Mutating a nanobody against Immunity protein 74

The target is Immunity protein 74 from Beijerinckiaceae.

Target sequence, possibly one domain of the protein: MTRKRGDRPEVALTEGAIRVSWKGKVRTILPSAKPPDAEDEADFFVDLDDVVCWDPPDDDAEIEMDELQRILEAIDEAFERMGLVVAYE

Starting nanobody, numbered sequentially along the chain: QLQLVESGGGLVQAGGSMRLSCAASGSISGSEEGWHRQAPGKQRELVAAILSNRTDYDDSVKGRFTISRDNTKNTVYLQMNSLKVEDTAVYYCARKEYRNPRQDYWGQGTQVTVSS

Every structure here, and every gain, loss or tie, is a computational estimate rather than a measurement.

Problem: How does the starting nanobody respond to L51F/T55I/R99K, spanning its CDR2 and CDR3 loops?

Solution: The calculation strongly disfavors it. Originally, binder Leu51 rests against target Leu68 and Leu72, Thr55 grazes target Met65, and the Arg99 backbone hydrogen-bonds to target Asp76. The mutant cannot be placed reliably, so no single mutation can be blamed.

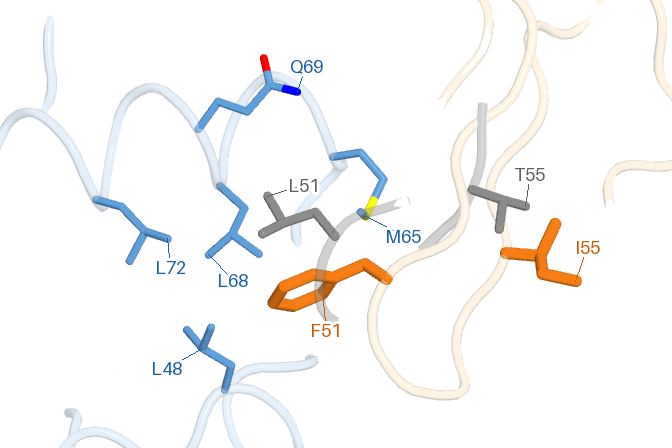
L51F/T55I near target Met65, Leu68 and Leu72, with old side chains gray, new ones orange and target residues blue. Each close-up shows one of several predicted models, with close polar atoms joined by dashes; the text follows the consensus of the predictions, so the two can differ.

Problem: What does R102I do in CDR3?

Solution: The predicted effect is positive, and the mutation is kept. Isoleucine retains arginine's contact with target Glu73 and adds Asp76. Binder Asn100 gains hydrogen bonds, while Tyr98 loses target Gln69 and Glu73. A compact hydrophobic group may fit well against the carbon stems of these acidic side chains.

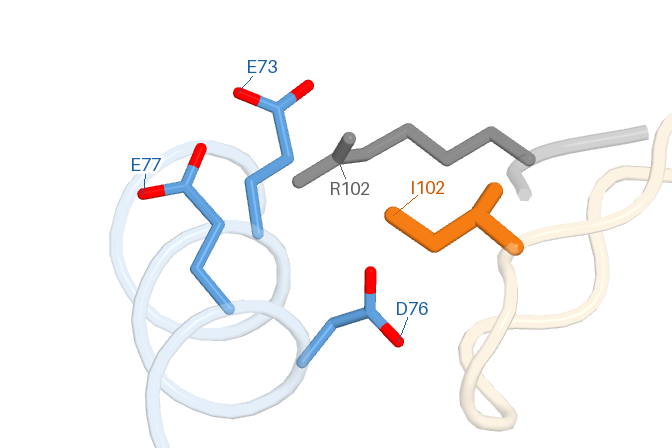
R102I beside target Glu73, Asp76 and Glu77.

Problem: With R102I in place, what follows from Y98F in CDR3?

Solution: This mutant is strongly disfavored. The ring still meets target Leu72 and Tyr88 and adds Glu73, so the contacts do not explain the drop. Tyrosine's hydroxyl appears to matter, although no hydrogen-bond partner is evident.

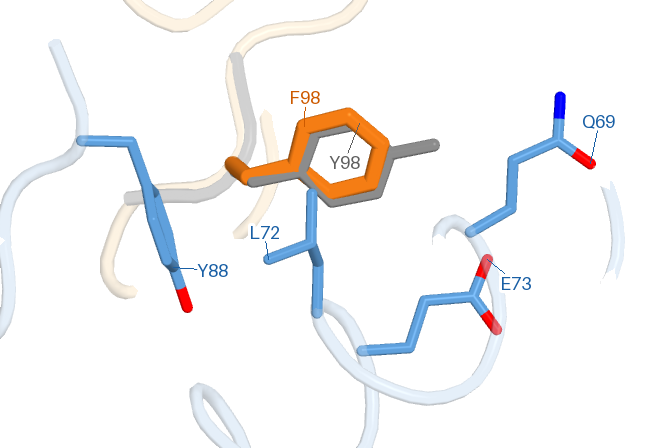
Y98F among target Gln69, Leu72, Glu73 and Tyr88.

Problem: How does N53R/R54I/N100I, across CDR2 and CDR3, compare with the best design so far?

Solution: The calculation favors it, and all three mutations carry forward. Where binder Asn53 only brushed target Asp49, arginine hydrogen-bonds to that residue's backbone and also reaches target Val52. Binder Ile54 trades arginine's hydrogen bonds to the target backbone for packing against target Val52, Ile63 and Met65. Binder Ile100 likewise gives up hydrogen bonds and lies against target Asp76 and Glu80. Nonpolar packing may repay the lost bonds, but the credit belongs to the set.

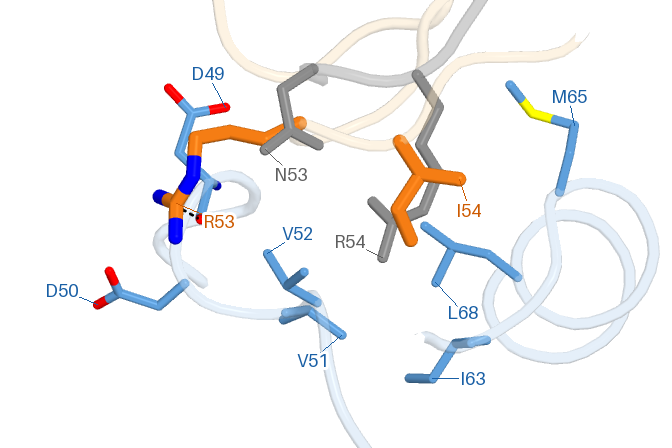
N53R/R54I near target Asp49, Val52, Ile63 and Met65.

Problem: What happens when I54V shortens the new CDR2 isoleucine?

Solution: The predicted effect is negative. Valine keeps target Met65 but loses Val52 and Ile63, and binder framework residue Arg69 loses its salt bridge to target Asp49. Isoleucine's extra carbon probably helps it reach the target loops.

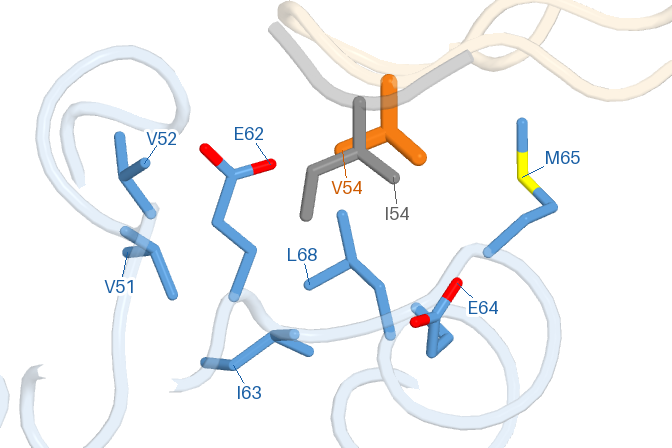
I54V with target Val52, Ile63 and Met65.

Problem: How does I54K/Y98F/I102V fare?

Solution: It is heavily disfavored by the calculation. Binder Lys54 hydrogen-bonds to the backbone of target Ile63 but leaves target Val52. In CDR3, Phe98 loses target Gln69, which tyrosine touches in the best design so far, and Val102 no longer holds target Glu73. Y98F was costly alone and may account for much of this.

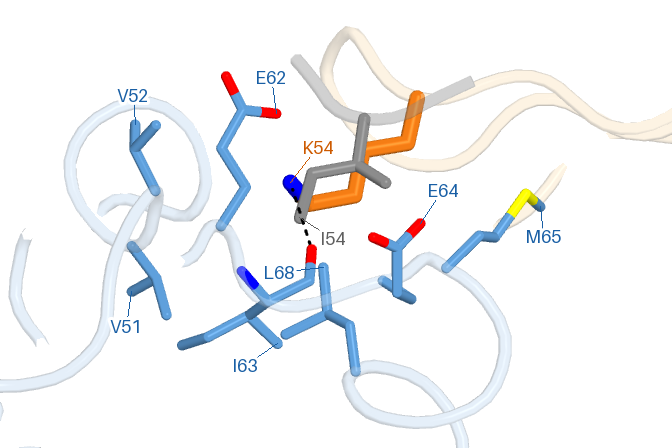
I54K near target Val52, Ile63, Met65 and Leu68.

Problem: What comes of putting an aromatic ring in CDR2 with R53F?

Solution: The calculation disfavors the change. Phenylalanine still touches target Asp49 but loses the hydrogen bond to its backbone and the contact with target Val52. A flexible, positively charged hydrogen-bond donor seems better suited to this acidic spot.

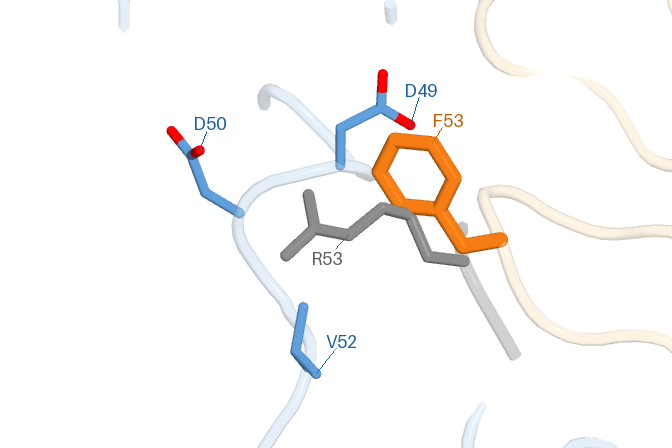
R53F beside target Asp49, Asp50 and Val52.

Problem: What is the effect of Y98I, which swaps a ring for a branched chain?

Solution: The predicted effect is strongly negative. Tyrosine spans target Gln69, Leu72, Glu73 and Tyr88, whereas the mutant yields no dependable model of the complex. Isoleucine presumably cannot replace the broad, polar-tipped ring.

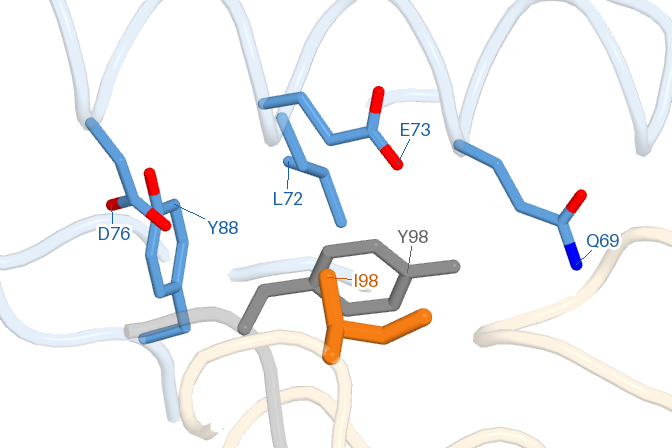
Y98I with target Gln69, Leu72, Glu73 and Tyr88.

Problem: Where does A49D/Y98K/I100Y, in CDR2 and CDR3, leave the design?

Solution: The mutant is strongly disfavored. Binder Asp49 gains a hydrogen bond to target Gln69, and Tyr100 adds target Glu77, but Lys98 abandons tyrosine's contacts and merely skims target Asp76. Losing Tyr98 is a plausible cause, though it is not isolated here.

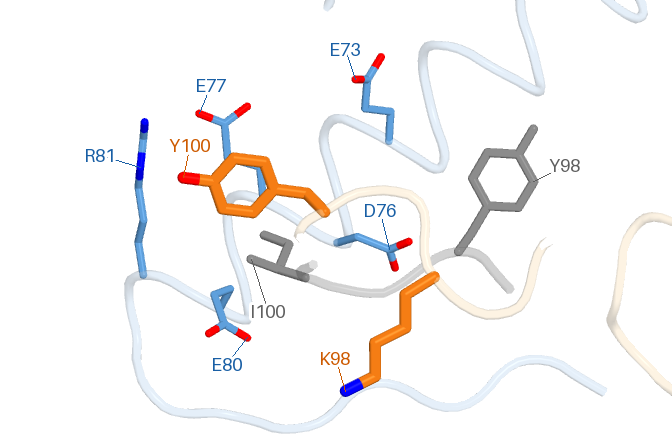
Y98K/I100Y near target Glu73, Asp76, Glu77 and Glu80, with the old binder laid onto the new pose.

Problem: What results from E32L/R53S/Y98F, one mutation in each CDR?

Solution: The calculation gives a large negative effect. Binder Leu32 replaces glutamate's hydrogen bond to target Gln69 with packing against Met65 and Gln69. Binder Ser53 has no lasting target contact, while Phe98 keeps tyrosine's neighbors. Lost polar groups at any of these positions could contribute.

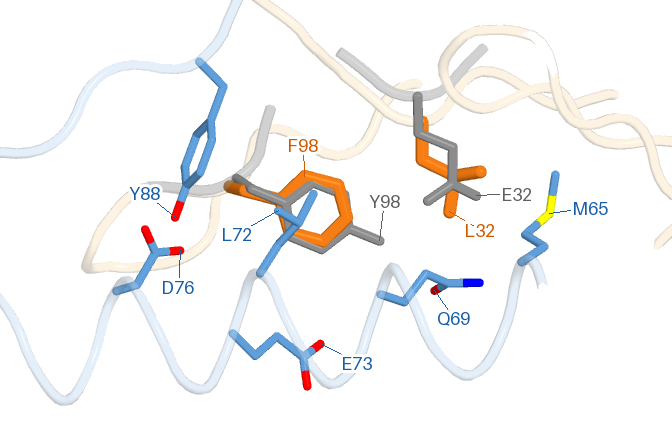
E32L/Y98F near target Met65, Gln69, Leu72 and Tyr88.

Problem: What if I100G removes a CDR3 side chain?

Solution: This is disfavored by the calculation. Glycine makes a backbone hydrogen bond to target Asp76 but forfeits isoleucine's packing against Asp76 and Glu80. Binder Arg99 also loses its hydrogen bond, and Tyr98 loses target Tyr88, suggesting that isoleucine steadies the loop.

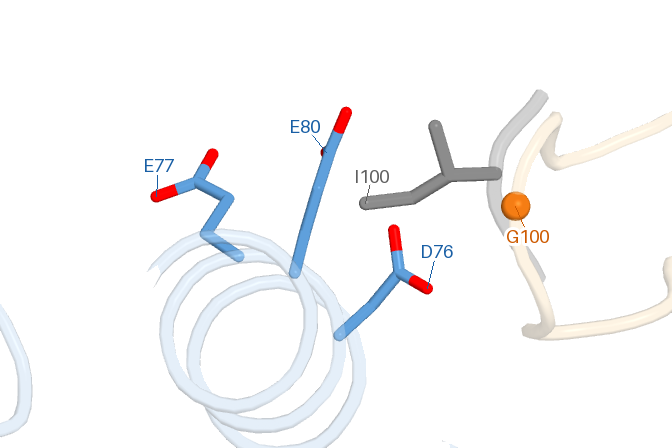
I100G beside target Asp76, Glu77 and Glu80.

Problem: What if S52G removes a CDR2 side chain?

Solution: This is favored by the calculation and joins the best design so far. Serine's hydrogen bonds to the backbones of target Leu48 and Val51 disappear, and glycine hardly meets the target. Binder Ile54 exchanges target Ile63 for Leu68, and Ile100 gains target Glu77. Glycine may let the loop settle more comfortably, though its own contacts do not explain the gain.

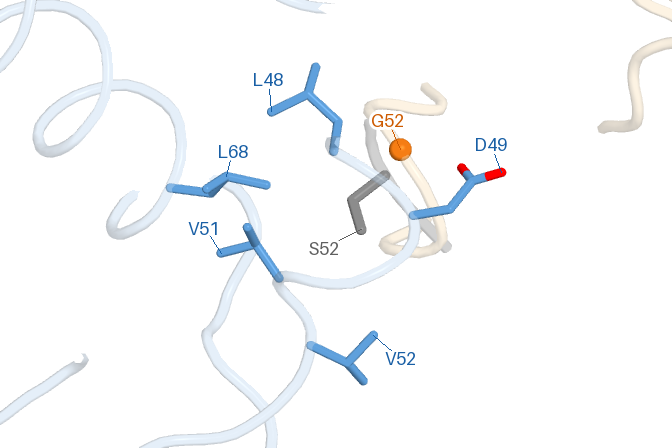
S52G near target Leu48, Asp49 and Val51.

Problem: With Gly52 in the binder, how does E32D/L51P/R53Y perform?

Solution: Its predicted effect is strongly negative, with no trustworthy placement on the target. The mutations alter the binder's hydrogen-bond partners for target Gln69 and Asp49 and remove the leucine covering target Met65, Leu68 and Leu72. Proline could also distort CDR2, but these causes cannot be separated.

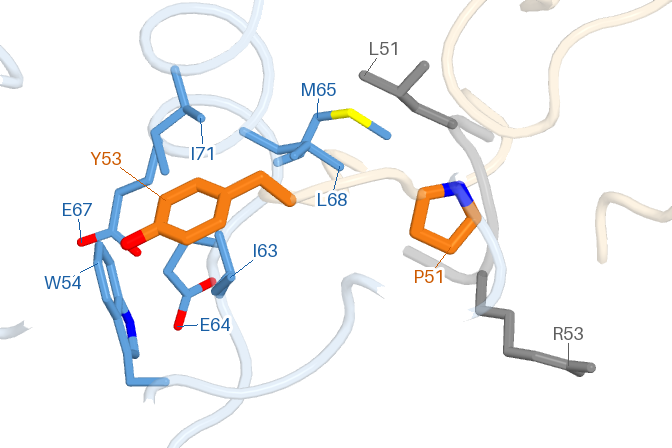
L51P/R53Y laid onto the earlier design's pose, with target Trp54, Ile63, Met65 and Leu68.

Problem: What does S29T do in CDR1?

Solution: The predicted effect is neutral, and serine stays. Both side chains only graze target Tyr88 and Glu89, so the extra methyl group probably has little to act on.

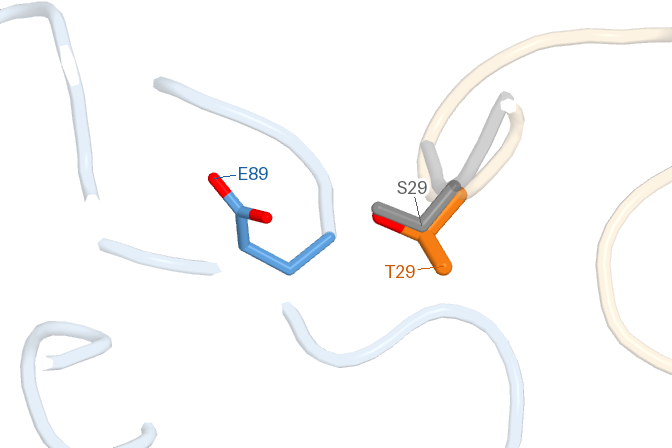
S29T beside target Glu89.

Problem: How does A49F, at the start of CDR2, affect the design?

Solution: The calculation strongly disfavors it. Alanine scarcely reaches target Met65, whereas phenylalanine presses against Met65 and Gln69, and binder Ile54 shifts from target Val52 to Ile63. The added contact does not explain the loss, but the larger side chain may crowd its surroundings.

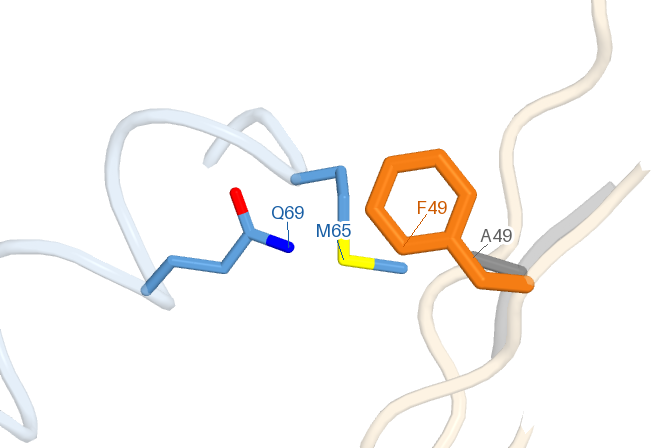
A49F with target Met65 and Gln69.

Problem: What follows when S29D adds a charge to CDR1?

Solution: The predicted effect is negative. Aspartate makes closer contact with target Glu89 than serine does. Repulsion between like charges is a reasonable inference, since uncharged threonine is tolerated here.

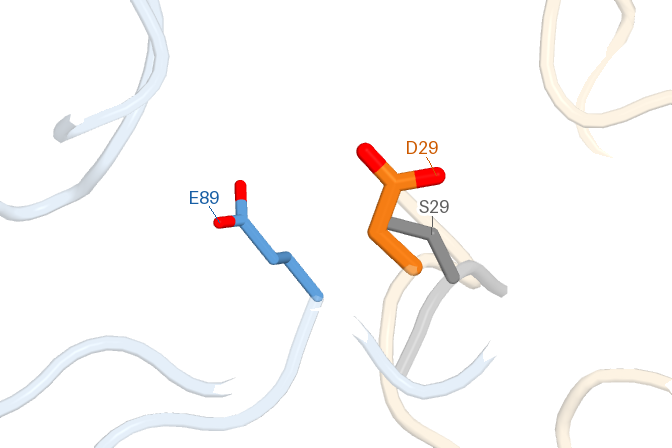
S29D beside target Glu89.

Problem: How does a larger CDR3 ring, Y98W, compare?

Solution: It is strongly disfavored. Tryptophan keeps target Leu72 and Tyr88 but exchanges Gln69 and Glu73 for Asp76. Binder Arg99 and Ile100 both lose their hold on that aspartate, suggesting that the larger ring displaces its neighbors.

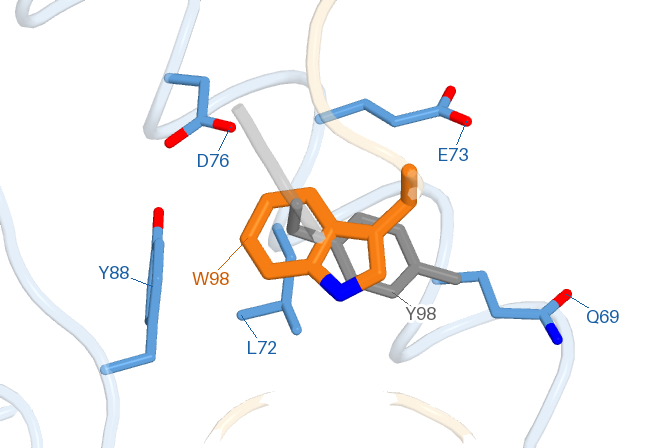
Y98W among target Gln69, Leu72, Glu73, Asp76 and Tyr88.

The best design overall carries S52G/N53R/R54I/N100I/R102I. The calculation favors it strongly over the start and models its interface with confidence.

Final sequence: QLQLVESGGGLVQAGGSMRLSCAASGSISGSEEGWHRQAPGKQRELVAAILGRITDYDDSVKGRFTISRDNTKNTVYLQMNSLKVEDTAVYYCARKEYRIPIQDYWGQGTQVTVSS

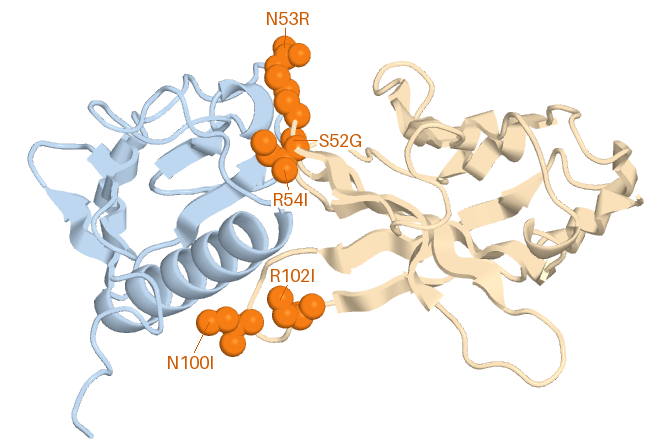
The final complex, with the target pale blue, the binder pale orange and side chains that differ from the start as orange spheres.

Against this target, the predictions favor hydrophobic CDR2 side chains, Leu51 and Ile54, over the patch formed by target Val52, Met65, Leu68 and Leu72. Polar contacts border that patch: binder Arg53 and Arg69 engage target Asp49, and binder Glu32 hydrogen-bonds to target Gln69. Glycine is preferred to serine at binder position 52. Support for Leu51 and Glu32 is less direct, because they change only in combined mutants.

In CDR3, the predictions favor Tyr98 over every replacement tried, with Ile100 and Ile102 lying along the target's acidic helix and the Arg99 backbone bonded to target Asp76. In the binder, they argue against trimming positions 54 or 100, placing phenylalanine at 49 or 53, and putting a negative charge at 29.